# Nanobody substitutions against a Betaproteobacteria NADH-flavin reductase

Target: MVVGGAGSLEVAPGVQLVDTPEFPEQWKASALGAREALNLLRAETELNWTLLSPSAMLQPGQRTGQFRLGKDQLLVDAEGNSHISVEDYAVAMIDELEKGEHPRSRFTVGY

Starting nanobody, numbered sequentially: QVQLQESGGGLVQAGGSLRLSCAVSGSISSINYVGWYRQAPGKQREFVASIFSDGRTYYRDSVKGRFTISRDNAKNTVYLQMNSLKPEDTAVYYCNAKTPFASLGTPGSEYWGQGTQVTVSS

All structures and binding outcomes here are model predictions, not measurements.

## Candidate 1

Q: Binder Y33 in CDR1 contacts target E79 and G80, while S50 in CDR2 hydrogen-bonds to the target's A78 backbone. Are Y33→N and S50→W tolerated without loss of affinity?

A: No, predicted affinity falls sharply, and the model cannot place the binder reliably. Tryptophan may crowd the space serine occupies, but either substitution could be responsible.

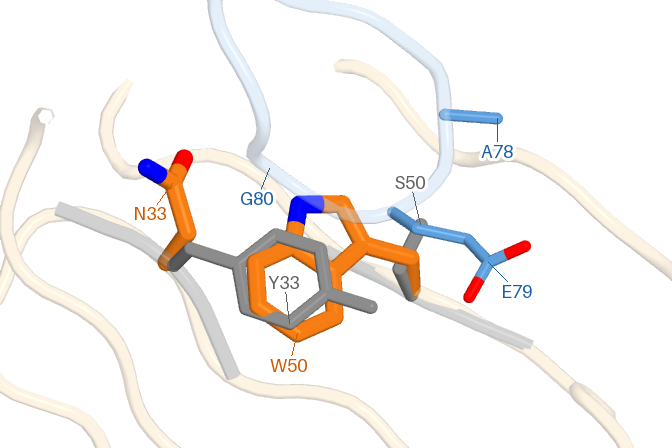
Y33→N and S50→W overlaid on the parent's pose near target A78, E79 and G80, with old side chains gray, new ones orange and target residues blue. Dashes in these pictures mark polar contacts in a single prediction; the text goes by what most predictions agree on, which may be fewer bonds.

## Candidate 2

Q: Binder S103 in CDR3 touches target N81 and hydrogen-bonds to the S82 backbone. Is S103→Y positive, negative or null for affinity?

A: Null, most likely, according to the model. Tyrosine loses the hydrogen bond but contacts target A56 as well as N81, perhaps an even trade. The parent sequence, the best so far, stays.

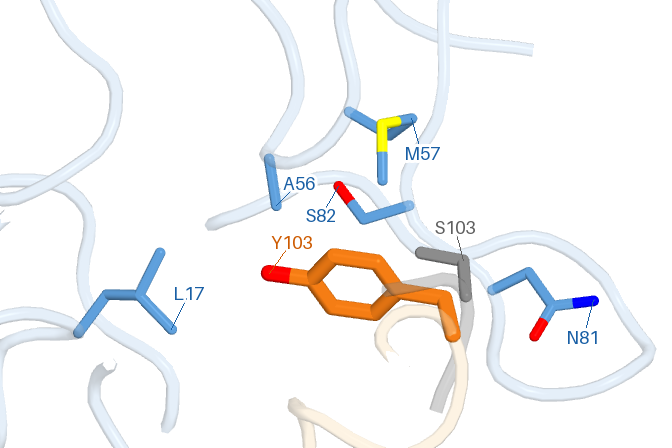
S103→Y near target A56, N81 and S82.

## Candidate 3

Q: Binder Y33 lies against target E79 and G80. Is Y33→V good or bad for binding?

A: Good, in the prediction. Valine only grazes those residues, but binder F52 gains contact with target A78. Removing the ring may let this target loop settle closer. V33 enters the parent sequence.

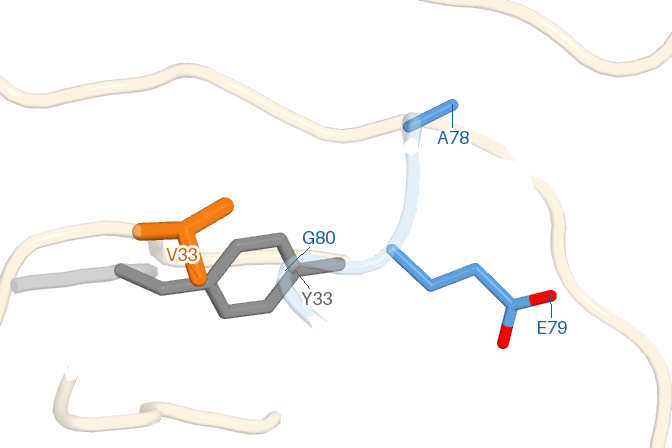
Y33→V beside target A78, E79 and G80.

## Candidate 4

Q: Binder Y58 in CDR2 covers target A78, and S103 meets N81 and S82. Is a candidate with Y58→V and S103→G worth pursuing?

A: No, it is predicted to bind far worse, with no dependable placement on the target. Less cover for A78 and a floppier CDR3 are both possible causes.

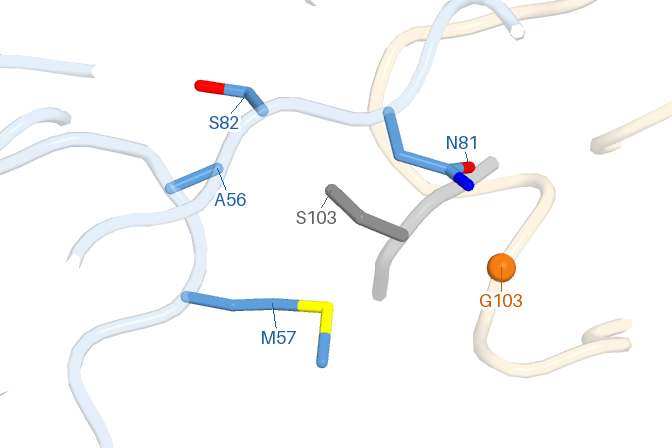
S103→G near target N81 and S82.

## Candidate 5

Q: Binder V33 grazes target E79 and G80, and T106 in CDR3 touches P24. Do V33→Y and T106→H give better affinity than the parent sequence has?

A: No, predicted affinity is poorer. Histidine keeps the P24 contact, tyrosine again meets E79 and G80, and binder K98 gains a hydrogen bond to N81. However, binder F52 loses A78, consistent with the tyrosine hindering that fit.

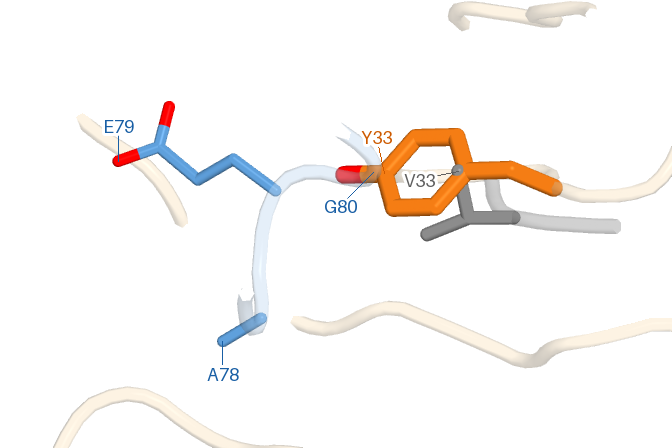
V33→Y beside target A78, E79 and G80.

## Candidate 6

Q: Binder N32 in CDR1 has no lasting target contact, while F101 in CDR3 touches target L17, T20 and E22. How do N32→L and F101→L affect the bound state?

A: The modelled bound state is stabilised. L32 reaches target V76, and L101 sits against L17, E22 and F23. Both plausibly bury hydrophobic surface, though their contributions are not separated. Both join the parent sequence.

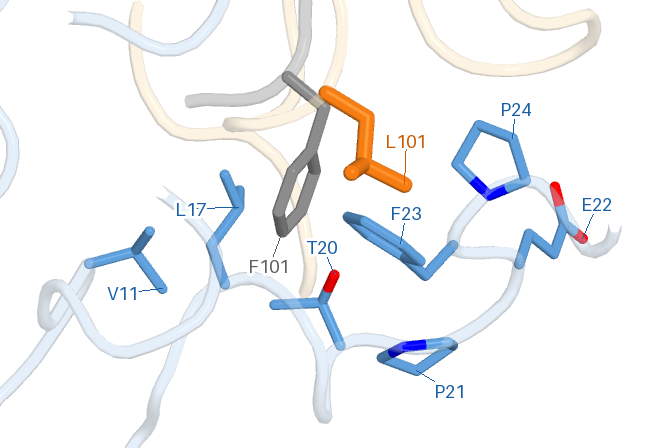
F101→L among target L17, T20, E22 and F23.

## Candidate 7

Q: Binder V33 skims target E79 and G80, and L101 contacts L17, E22 and F23. Does affinity survive V33→Y with L101→F?

A: No, a large loss is predicted. Y33 meets E79 and G80 more fully and F101 adds P24, but binder L104 swaps P24 and A56 for M57, and T106 leaves P24. The two rings may displace their neighbours.

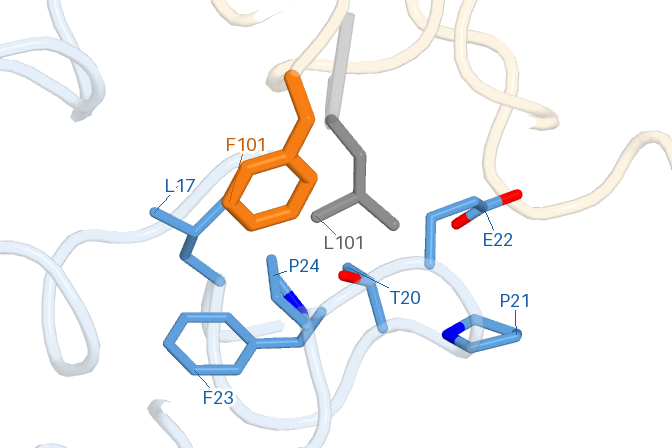
L101→F near target L17, E22, F23 and P24.

## Candidate 8

Q: In CDR3, binder P100 touches target V11, and L104 touches P24, W27 and A56. How do P100→T and L104→E rate for affinity?

A: Strongly negative, the model suggests. Threonine hardly reaches V11, glutamate finds no stable partner, the binder shifts, and S103 loses its hydrogen bond. A charge probably suits this hydrophobic patch poorly, though threonine may share the blame.

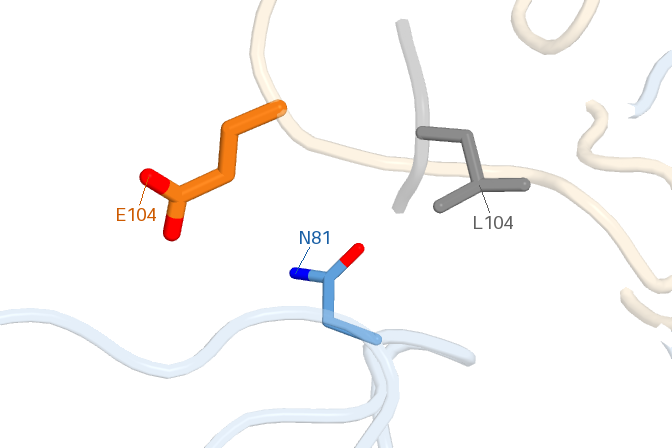
L104→E near target N81, with the old binder overlaid on the new pose.

## Candidate 9

Q: Binder L101 contacts target L17, E22 and F23, and P107 in CDR3 brushes E22. Good or bad for binding: L101→Q with P107→A?

A: Bad, as computed. Glutamine keeps E22 and hydrogen-bonds to target T20 but leaves L17 and F23, while alanine makes no persistent contact. The new bond may not repay the lost hydrophobic burial.

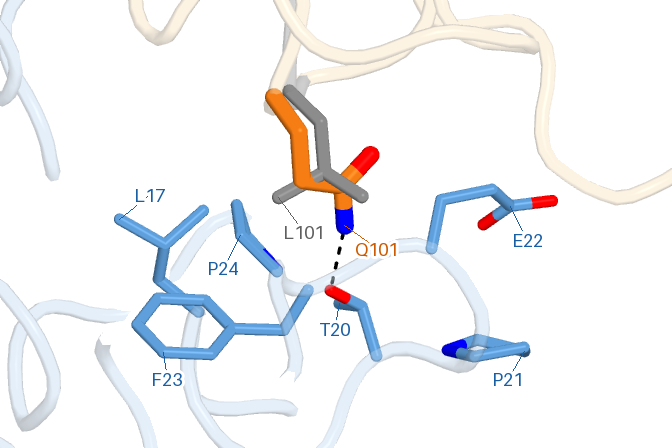
L101→Q near target L17, T20, E22 and F23.

## Candidate 10

Q: Binder I28 in CDR1 makes no regular target contact, and T106 touches target P24. Is the candidate with I28→T and T106→V worth pursuing?

A: Yes, it is predicted to bind better. V106 contacts target E22, P24 and W27, binder T99 gains a hydrogen bond to E22, and L104 trades P24 for M57. Replacing a hydroxyl with a methyl likely suits the P24 and W27 rings. T28 stays off the interface, but an indirect effect is possible. The parent sequence takes both.

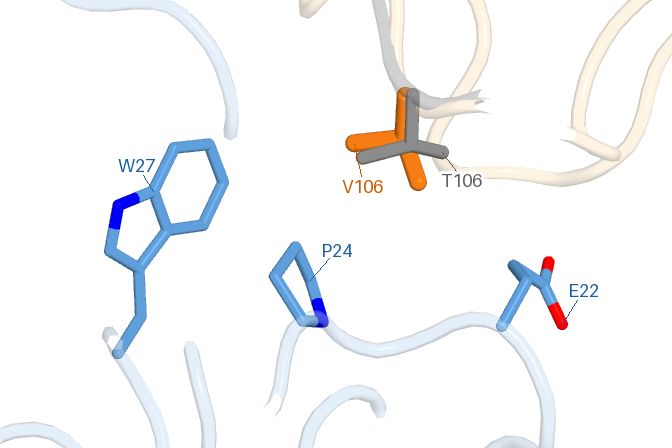
T106→V beside target E22, P24 and W27.

## Candidate 11

Q: Binder F52 in CDR2 rests on target V76, A78 and G80. Does F52→W give better affinity than the parent sequence has?

A: No, predicted affinity is much poorer. Tryptophan keeps all three contacts, adds target D77 and hydrogen-bonds to the A78 backbone. These contacts do not explain the loss.

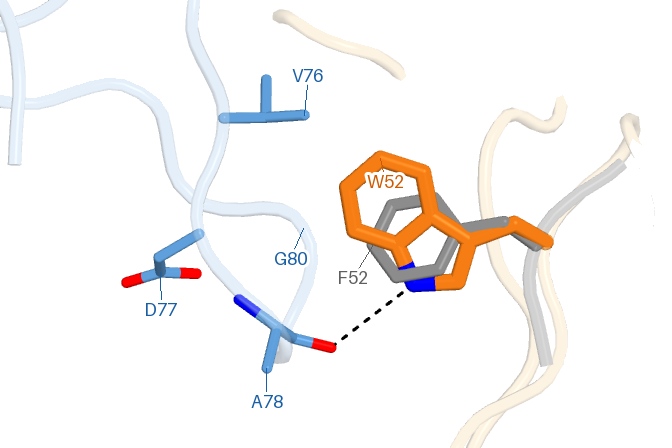
F52→W against target V76, D77, A78 and G80.

## Candidate 12

Q: Binder Y58 covers target A78, and L104 contacts W27, A56 and M57. What do Y58→L and L104→A do to the bound state?

A: It is greatly destabilised in the model. L58 still meets A78, but A104 touches only target L17, and binder V106 loses E22. Alanine is probably too short to fill leucine's place, though losing the tyrosine may also matter.

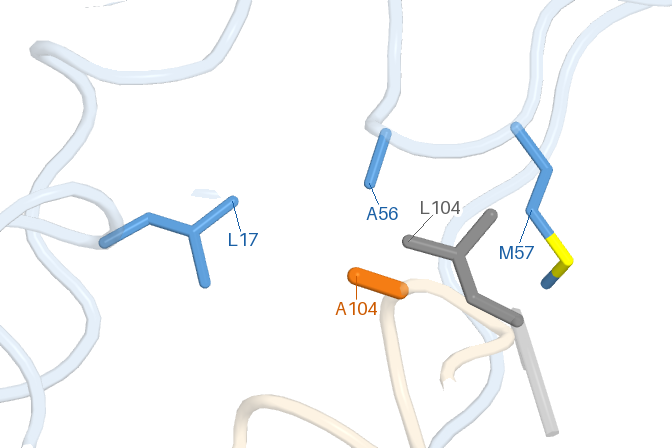
L104→A near target L17, A56 and M57, with the old binder overlaid on the new pose.

## Candidate 13

Q: Binder L32 touches target V76, and L101 touches L17, E22 and F23. Are L32→F and L101→N tolerated without loss of affinity?

A: No, predicted affinity drops. F32 adds target G80, but binder V106 loses W27. N101, like glutamine, gives up L17 and F23 for a hydrogen bond to T20, again suggesting an unfavourable exchange.

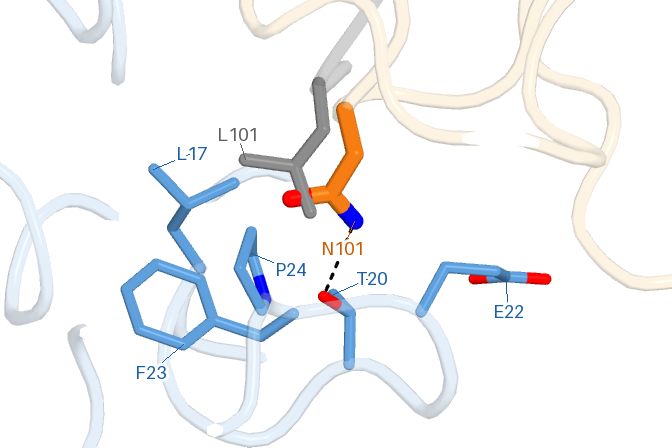
L101→N near target L17, T20, E22 and F23.

## Candidate 14

Q: Binder P100 sits against target V11. Taken alone, is P100→T positive, negative or null for affinity?

A: Most likely negative, by prediction. Threonine keeps V11, but binder T99 loses its hold on target E22 and L101 loses L17. Proline's rigid ring probably positions its neighbours.

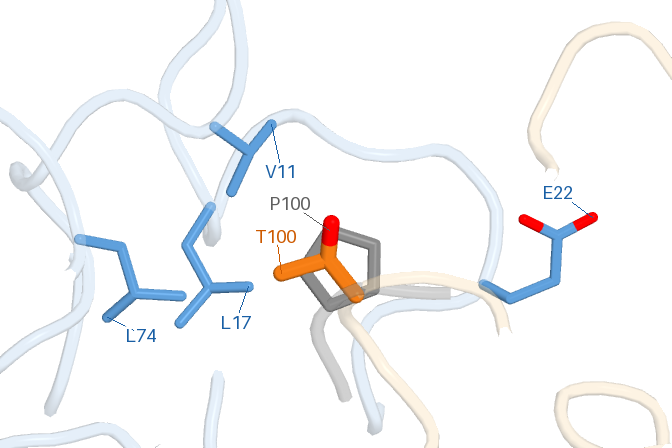
P100→T near target V11, L17 and E22.

## Candidate 15

Q: Binder L101 nestles against target L17, E22 and F23. Is L101→K good or bad for binding?

A: Very bad, the model predicts. Lysine retains only E22 and the binder shifts, pulling its L32 off V76 and its T99 off E22. The nearby acid apparently cannot compensate for putting a charge at this hydrophobic site.

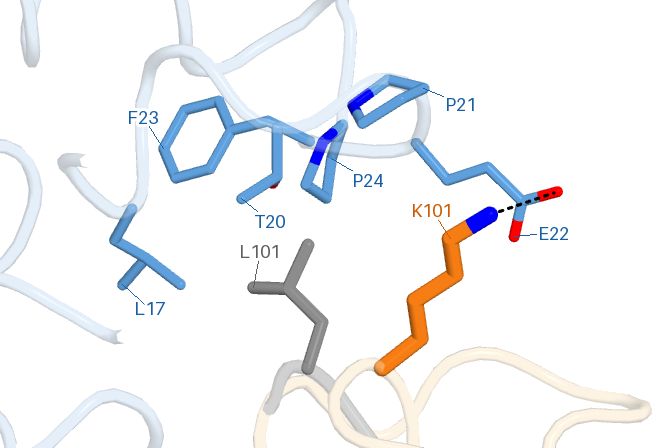
L101→K near target L17, E22 and F23.

## Candidate 16

Q: Binder P100 contacts target V11, and G108 in CDR3 lightly touches E22. Is the candidate with P100→M and G108→R worth pursuing?

A: No, predicted binding is far worse. Methionine keeps V11, but arginine finds no consistent partner, and binder L32 and T99 lose V76 and E22 respectively. Replacing either proline or glycine could reshape the loop.

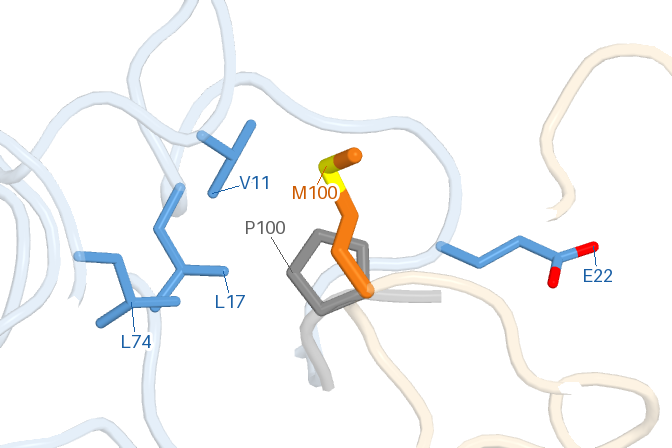
P100→M near target V11, L17 and E22.

## The final design

Candidate 10 is the best overall, carrying I28→T, N32→L, Y33→V, F101→L and T106→V. It is predicted to bind far better than the starting nanobody, with a confidently modelled interface.

Final sequence: QVQLQESGGGLVQAGGSLRLSCAVSGSTSSILVVGWYRQAPGKQREFVASIFSDGRTYYRDSVKGRFTISRDNAKNTVYLQMNSLKPEDTAVYYCNAKTPLASLGVPGSEYWGQGTQVTVSS

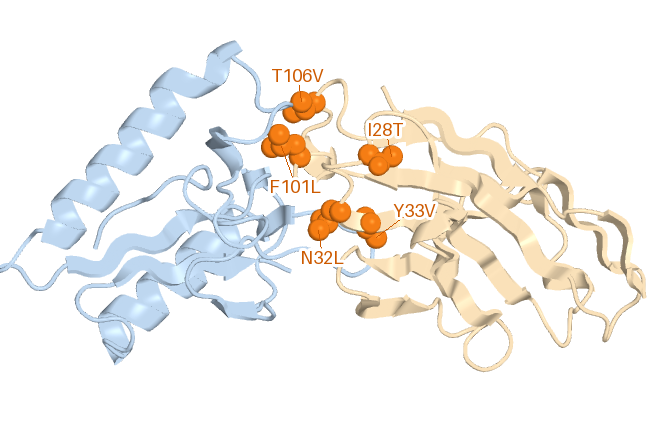
The final complex, with the target pale blue, the binder pale orange and side chains that differ from the start as orange spheres.

## What this target wants

Along the target's V76–G80 loop, the predictions favour binder leucine at 32, valine rather than tyrosine at 33, and phenylalanine rather than tryptophan at 52. Binder Y58 covers A78, while Y37, S50 and K98 hydrogen-bond to the loop, though none of these four is tested alone.

In the binder's CDR3, they favour proline at 100 and medium-sized aliphatic side chains after it: L101 against target L17 and F23, L104 against W27, A56 and M57, and V106 against P24 and W27. Binder T99 and S103 supply hydrogen bonds, although 103 also accepts tyrosine.

The predictions argue against polar or charged residues at 101 and against replacing P100. Less directly, they also discourage shrinking or charging 104. Extra contacts alone do not guarantee better predicted binding.